# Editing a nanobody against aphid ALKBH2

The target is ALKBH2, a DNA oxidative demethylase from aphids (Aphidini). The site spans strands, loops and a short helical stretch, mixing hydrophobic and charged side chains.

Target sequence: MAITLYEKLMKNAQPSRWRKIVAENLDLDYCERFLTAAESASLLNYMEDNVSYFDGRLSQVKVFGQYYPIPRQQVAFGDTGITYKFSGTIIPAQPWPQPLYDLKKKIYTTRGVDYNFVLVNRYKNGDDHMGEHRDDEVELDKTVPIASVSLGQTRKFVFKHTDVRKKIRKVELIKLDLHNGSLLMMNPPTNEYWFHSIPKEKKAKNVRLNFTFRKIK

Starting nanobody: QVQLQESGGGLVQAGGSLRLSCAASGHTFSIYFMGWFRQAPGKEREFVGAIALWLGITSYADSVKDRFTISRDNAKNTVYLEMNNLKPEDTAVYYCAANSGEGGDGTSDDDYDYWGQGTQVTVSS

Computed backbone of the complex, before any changes:
């Protein structure tokens, strides 16, 4: 059987090409293979071997007047003097470890944005999760995209338009699988209009790290 | 999207009991809180109680704290409001509501994204 010219061109398509995802008030760019498998494994192992995550109030959320552990782990890195307020809590940024500094430089080379802050989320397995939120803090430069790098376990990432939350109108959810070594660019005005979340996934057995790069004003 | 449907309302005599149900459908994995509110004619809608599903903890308005209980059946994606020792002032339309954020007090209408249509509870003297 002869393969058509069209089939040959599709078979040879670059796997690291960018895919644009658009909807009302949503503008995403997704690169499934931003990091090679070797780069991804090296960074994942580095983080697992060398990073201490926040404890105490920095790892808690208030529910019905009481404090409970968040269903994940977090740590932040950034330029000297950077502070960030998330869910009512001031997040101190630690100095950049070299592998994360190198990662932010790779993003700069690829997308032209020089980030000064990264929030790292660690999901130990599918029992860890993240409720709906927006990255809309006043300290954030809202003209700059947020860059989200994922390592390890593929997890579903769900966008919900703010109008759905108040029953203003019906808007379909947008769901993505965020794969190992991928980069998602969330371009303005996405974070103004769309919540995002990571639901529980009982079948997800492995760790996921997420690096959400931000430009603080 | 999430849809909520209340059931179990009706007429009951003072001192009696009634169990309301709120069945959730659609994207139910995103629901972190479910709450009950009520609105009597001519009055503002008021908080009755809530459950943080992701933690399994509950909170109640003072006026109902020792008489009402919220429970859940995860297999049916359903939350219940068990109302005991009902009084005429409990007469209202009862609304189920849901929210997808991790934290908060859950006592304000503004904390909830999704709302049911309501079910009437009438307590006769």
């Amino acid at each position: 059987m002869a393969i058509t010219l069209y089939e040959k061109l599709m078979k040879n398509a670059q796997p690291s090409r960018w895919r644009k995802i658009v909807a009302e008030n949503l503008d995403l760019d997704y690169c499934e293979r931003f990091l090679t498998a070797a780069e991804s494994a090296s960074l994942l192992n580095y983080m697992e071997d060398n990073v201490s995550y926040f404890d105490g109030r920095l790892s808690q959320v208030k529910v019905f007047g009481q404090y409970y552990p968040i269903p994940r782990q977090q740590v932040a890195f950034g330029d000297t003097g950077i502070t960030y307020k998330f869910s009512g809590t001031i997040i101190p940024a630690q100095p950049w470890p070299q592998p994360l500094y190198d990662l932010k430089k790779k993003i700069y080379t690829t997308r032209g944005v020089d980030y000064n802050f990264v929030l790292v989320n660690r999901y130990k397995n599918g029992d860890d999760h993240m409720g709906e939120h927006r990255d809309d803090e006043v300290e954030l430069d809202k003209t700059v995209p947020i860059a989200s790098v994922s390592l390890g376990q593929t997890r579903k990432f769900v966008f919900k338009h703010t109008d759905v939350r108040k029953k203003i109108r019906k808007v379909e959810l947008i769901k993505l699988d965020l794969h190992n070594g991928s980069l998602l660019m969330m371009n303005p005005p996405t974070n103004e209009y769309w919540f995002h979340s990571i639901p529980k996934e009982k079948k997800a057995k492995n760790v996921r790290l997420n690096f959400t790069f931000r430009k603080i004003k | 999207q999430v849809q909520l449907q209340e059931s179990g309302g009706g007429l009951v005599q003072a001192g009696g009991s009634l169990r309301l149900s709120c069945a959730a459908s659609g994207h139910t994995f995103s629901i972190y809180f479910m709450g009950w509110f009520r609105q009597a004619p001519g009055k503002e809608r008021e908080f009755v109680g809530a459950i943080a599903l992701w933690l399994g903890i509950t909170s109640y308005a003072d006026s109902v704290k020792d008489r009402f209980t919220i429970s859940r059946d995860n297999a049916k994606n359903t939350v219940y409001l068990e109302m005991n020792n009902l009084k005429p002032e409990d007469t209202a339309v009862y609304y189920c509501a849901a929210n997808s954020g991790e934290g908060g007090d859950g006592t304000s209408d503004d904390d909830y994204d999704y709302w049911g249509q309501g079910t009437q509870v009438t307590v006769s003297s």

Every structure, gain, loss and neutral effect here is a computational estimate, not a measurement. Each step edits the baseline, the best binder so far. Numbering is sequential along each chain, not by an antibody scheme.

## Step 1: p.Tyr32Lys + p.Asp105Tyr

Q: Is this pair an improvement or a regression?

A: A large predicted regression. In CDR1, Tyr32 rests against and hydrogen-bonds to target His129 and Gly131, while Asp105 in CDR3 only grazes target Phe64. The variant cannot be placed reliably, so its contacts offer no explanation.

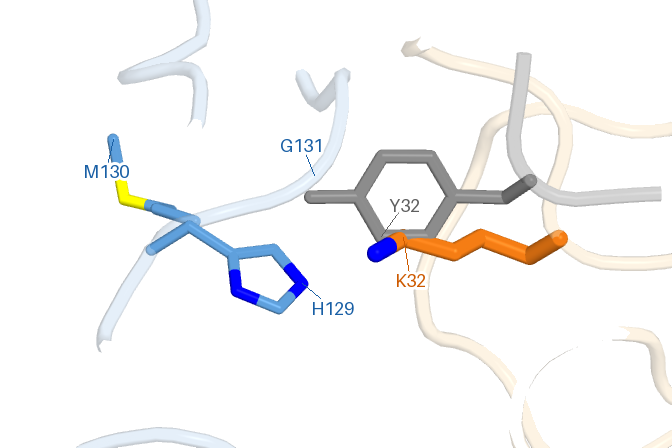
Binder edit p.Tyr32Lys beside target His129, Met130 and Gly131, with the old side chain gray, the new orange and the target blue. Only one of the repeated predictions is pictured each time, with dashes for its possible hydrogen bonds; only those that persist from model to model count as bonds in the text.

## Step 2: p.Ala52Val + p.Asp105Glu

Q: How do these edits alter recognition?

A: Predicted recognition worsens sharply. Val52 in CDR2 still meets target Phe64, and Glu105 gains a backbone hydrogen bond to it. However, binder Leu55 loses target Val63, and binder Ile57 loses Phe64. The branched valine may crowd this hydrophobic cluster, though neither edit is isolated.

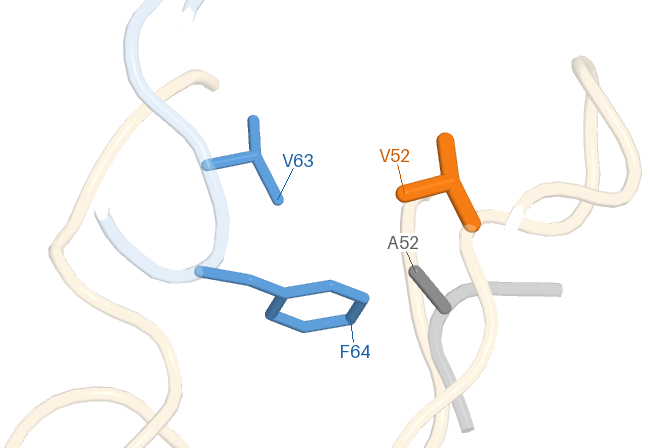
Edit p.Ala52Val beside target Val63 and Phe64.

## Step 3: p.Glu102Asp + p.Asp105Tyr

Q: How does this CDR3 pair look for binding?

A: Poor; modelled binding deteriorates. Asp102 keeps the salt bridge to target Arg72 but loses Pro71 and Met130, plausibly because it is shorter. Tyr105 only skims target Phe64, and binder Gly104 loses its backbone bond to that residue.

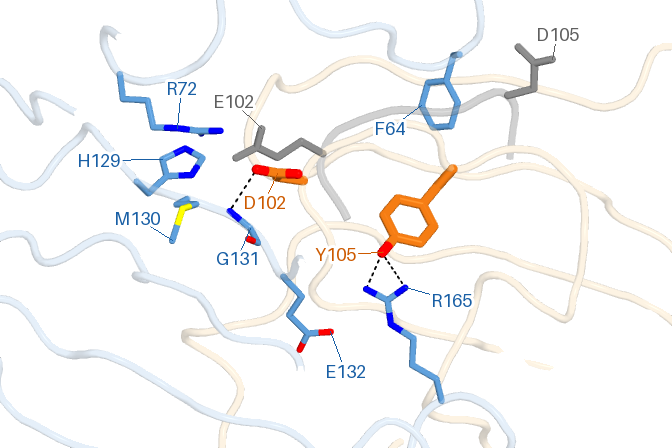
Edits p.Glu102Asp + p.Asp105Tyr near target Phe64, Arg72, Met130 and Gly131.

## Step 4: p.Ser30Gly + p.Asp113Lys

Q: Is binding worse or better with these edits?

A: Much worse, by prediction. Ser30 in CDR1 has little contact to lose. Asp113 in CDR3 pairs with target Lys160 and Arg165, whereas Lys113 pairs with target Glu132. Placing a positive charge beside basic residues is the likelier culprit.

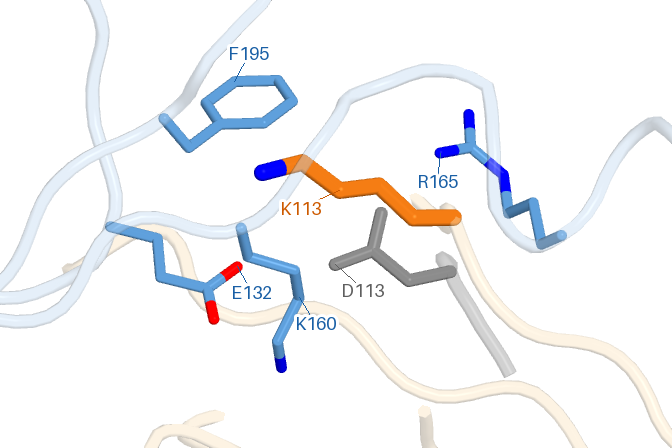
Edit p.Asp113Lys among target Glu132, Lys160, Arg165 and Phe195.

## Step 5: p.Phe29Gln

Q: Does this variant improve on the baseline or regress?

A: Neither; it is predicted to perform on par. Glutamine gives up this CDR1 position's contact with target Pro199, suggesting that the ring contributes little. Phe29 stays.

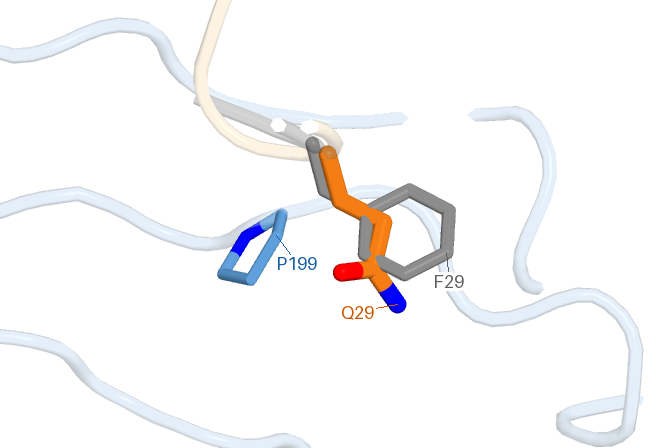
Edit p.Phe29Gln near target Pro199.

## Step 6: p.Leu55Met

Q: What does this edit do to recognition?

A: Computed recognition worsens greatly. Leu55 in CDR2 nestles against target Val63 and Tyr68; with methionine, no dependable binding arrangement emerges. Both are hydrophobic, so leucine's branched shape may be what matters.

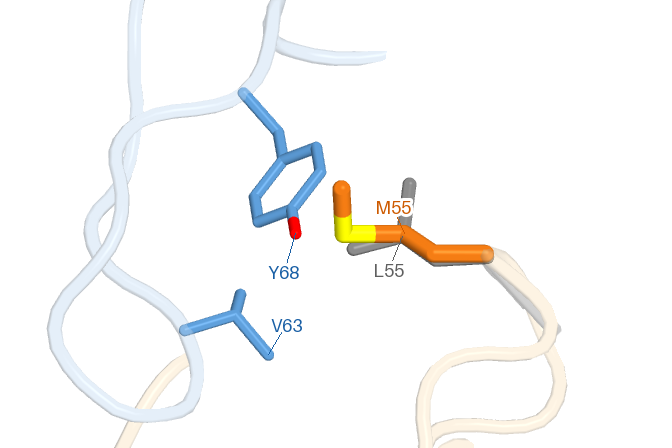
Edit p.Leu55Met, overlaid on the earlier design's pose, beside target Val63 and Tyr68.

## Step 7: p.Tyr32Gln

Q: How does glutamine look here?

A: Poor; predicted binding declines. Gln32 preserves the hydrogen bond to target His129 but loses the ring's packing and the bond to target Gly131. Binder Tyr114 also loses its bond to target Lys160. Which loss matters, if any, is unclear.

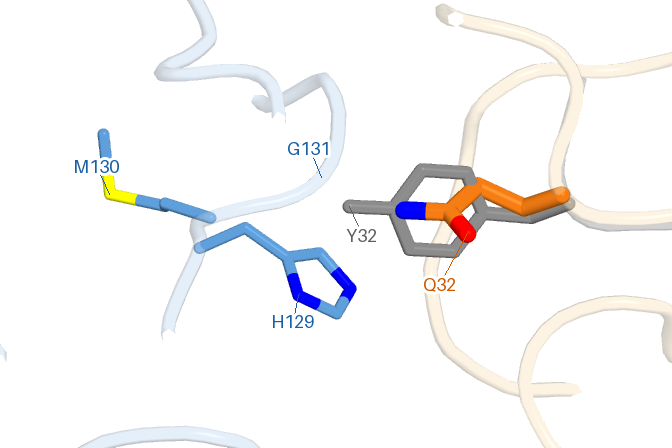
Edit p.Tyr32Gln beside target His129, Met130 and Gly131.

## Step 8: p.Tyr32Asn + p.Ser100Gly

Q: Is binding better or worse with this pair?

A: Better in the prediction, and both edits enter the baseline. Asn32 only brushes target His129 and Gly131. Gly100 in CDR3 keeps the backbone hydrogen bond to target Glu132 without serine's packing. These reduced contacts do not explain the gain, but they suggest that losing the ring cannot alone explain step 7.

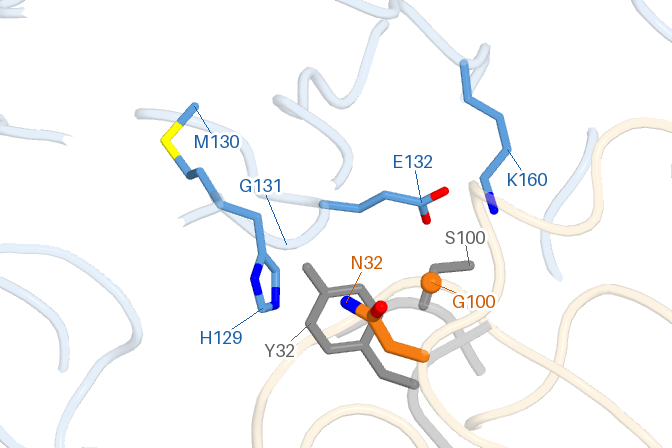
Edits p.Tyr32Asn + p.Ser100Gly near target His129, Gly131 and Glu132.

## Step 9: p.Trp54Ile + p.Gly104Glu

Q: Is this an advance or a regression?

A: A large computed regression, with no reliable placement. Trp54 in CDR2 lies against target Val61, Pro71 and His129, while Gly104 in CDR3 pairs with the backbone of target Lys62 and Phe64. Isoleucine may cover too little surface, or glutamate may obstruct the pairing.

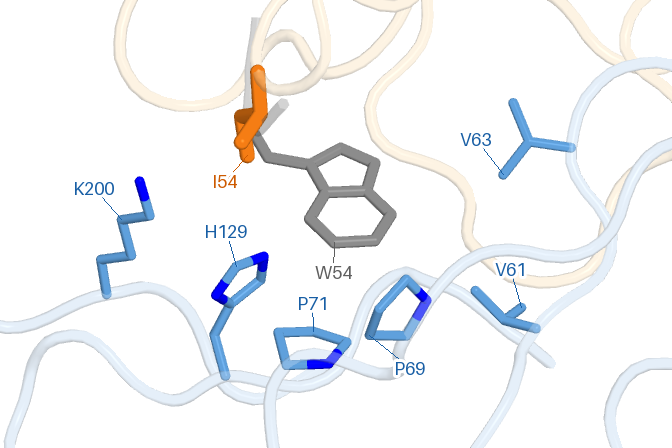
Edit p.Trp54Ile near target Val61, Pro71 and His129.

## Step 10: p.Gly106Tyr

Q: How does this edit alter recognition?

A: Predicted recognition improves, and Tyr106 joins the baseline. Glycine at this CDR3 position makes no lasting contact, whereas tyrosine settles against target Phe64. It probably helps bury a ring already flanked by binder Phe33 and CDR2.

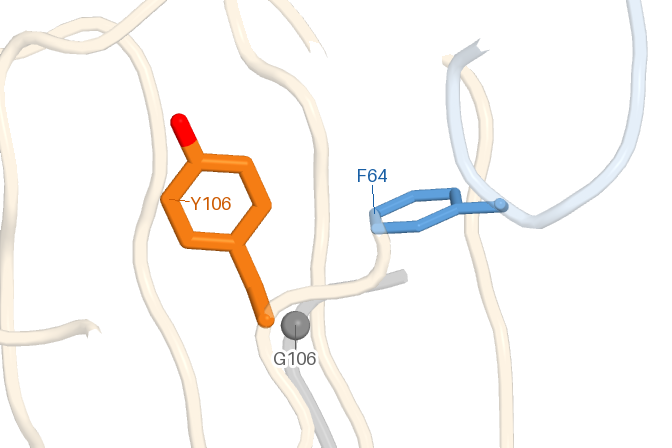
Edit p.Gly106Tyr beside target Phe64.

## Step 11: p.Asp109Glu

Q: How does a longer acid look for binding?

A: Unremarkable, with modelled binding unchanged. Asp109 in CDR3 scarcely reaches target Lys167, and glutamate finds no steady partner, so little seems at stake. Asp109 stays.

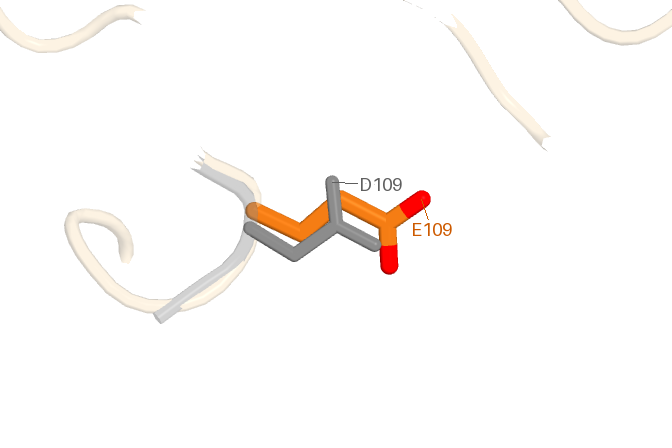
Edit p.Asp109Glu, with no target residue close enough to draw.

## Step 12: p.Gly100Ser + p.Asp109Glu

Q: Is binding worse or better with both edits?

A: Neither; the prediction is about the same, and the baseline stands. Ser100 regains packing against target Glu132 and keeps the backbone bond, while Glu109 remains peripheral. This hints that Asn32 drives the gain in step 8, although the background now includes Tyr106.

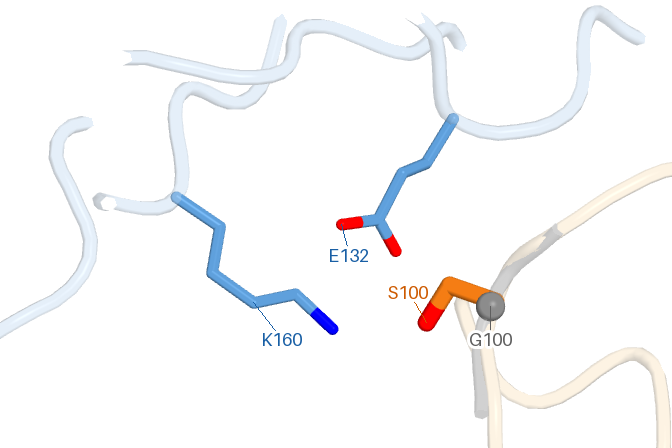
Edit p.Gly100Ser near target Glu132 and Lys160.

## Step 13: p.Ala50Tyr + p.Trp54His

Q: Is this CDR2 pair an improvement or a regression?

A: A large predicted regression, leaving no trustworthy pose. Ala50 sits against target Phe64, where tyrosine may not fit. Histidine also offers less hydrophobic surface than tryptophan to target Val61 and Pro71. Either edit could be responsible.

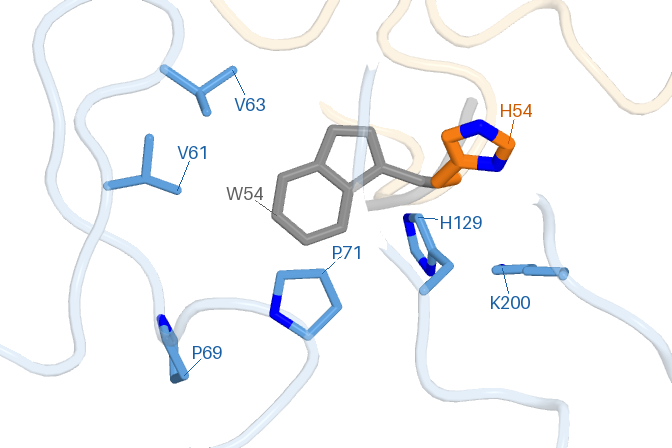
Edit p.Trp54His, overlaid on the earlier design's pose, near target Val61, Pro71 and His129.

## Step 14: p.Gly103Ser + p.Asp110Phe

Q: How does recognition respond to these CDR3 edits?

A: Computed recognition is essentially unchanged, and neither is kept. Before and after, position 103 merely skirts target Val61, Lys62 and Val63, and position 110 grazes target Arg165. Such light contact may explain the tolerance.

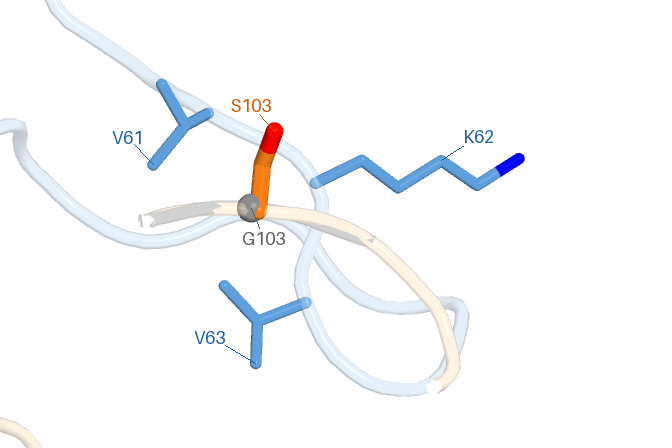
Edit p.Gly103Ser beside target Val61, Lys62 and Val63.

## Step 15: p.Phe29Trp + p.Asn32Trp

Q: How do these CDR1 tryptophans look?

A: Poor; expected binding weakens. Trp29 adds target Val158 and Leu173 to its contacts, and Trp32 presses against target His129, Gly131 and Pro199. Binder Glu102 shifts from target Pro71 to Met130 and Gly131. The bulk may disturb the fit despite touching more surface.

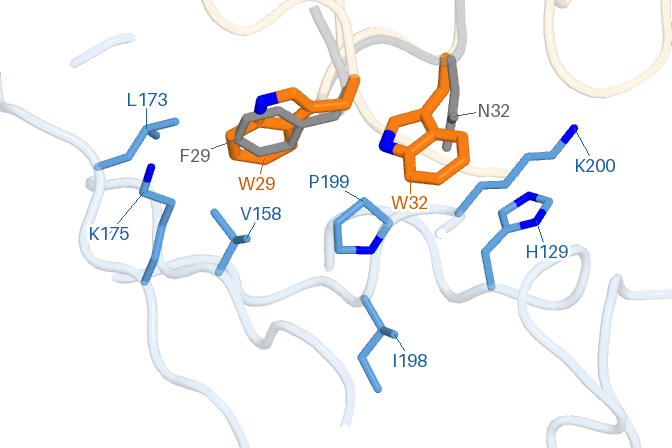
Edits p.Phe29Trp + p.Asn32Trp near target His129, Val158, Leu173 and Pro199.

## Step 16: p.Phe29Asp

Q: Is binding better or worse with aspartate here?

A: Neither, by prediction, so Phe29 stays. Asp29 gives up packing against target Lys175 and Pro199, while binder His27 gains a hydrogen bond to Lys175. As in step 5, the ring appears dispensable.

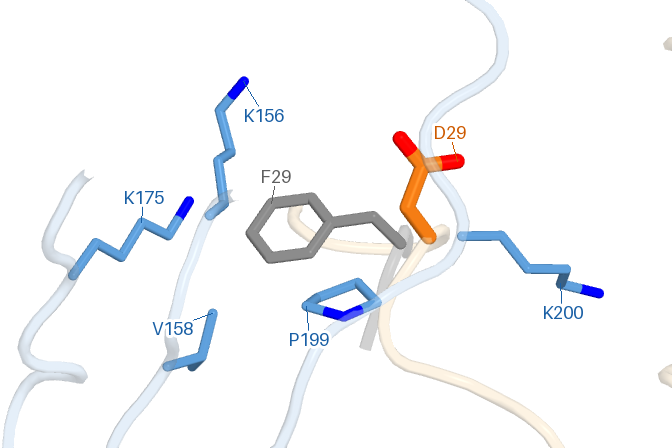
Edit p.Phe29Asp near target Lys175, Pro199 and Lys200.

## What this target wants

The best design carries p.Tyr32Asn + p.Ser100Gly + p.Gly106Tyr. It has a confidently modelled interface and is predicted to bind far better than the start.

Final sequence: QVQLQESGGGLVQAGGSLRLSCAASGHTFSINFMGWFRQAPGKEREFVGAIALWLGITSYADSVKDRFTISRDNAKNTVYLEMNNLKPEDTAVYYCAANGGEGGDYTSDDDYDYWGQGTQVTVSS

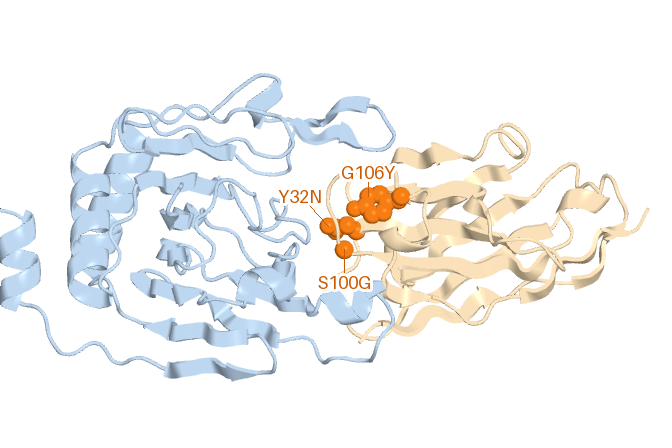
The final complex, with the target pale blue, the binder pale orange and side chains that differ from the start as orange spheres.

The predictions favor a close hydrophobic fit around target Val63, Phe64 and Tyr68: aromatic Phe33 and Tyr106, branched Leu55 and Ile57, and probably small residues at binder positions 50 and 52, with Trp54 alongside. Leu55 and Tyr106 have the clearest support, from single edits.

In CDR3, they favor Glu102 facing target Arg72, Asp113 facing target Lys160 and Arg165, and backbone pairing through positions 100 and 104, though this evidence comes from paired edits. Asparagine fares best at binder position 32, while 29, 103, 109 and 110 tolerate some change.

The predictions argue against methionine at binder position 55 and glutamine at 32. Less certainly, they also discourage shrinking Trp54 or Glu102, enlarging Ala50, Ala52 or Gly104, placing lysine at 32 or 113, and loading CDR1 with tryptophan.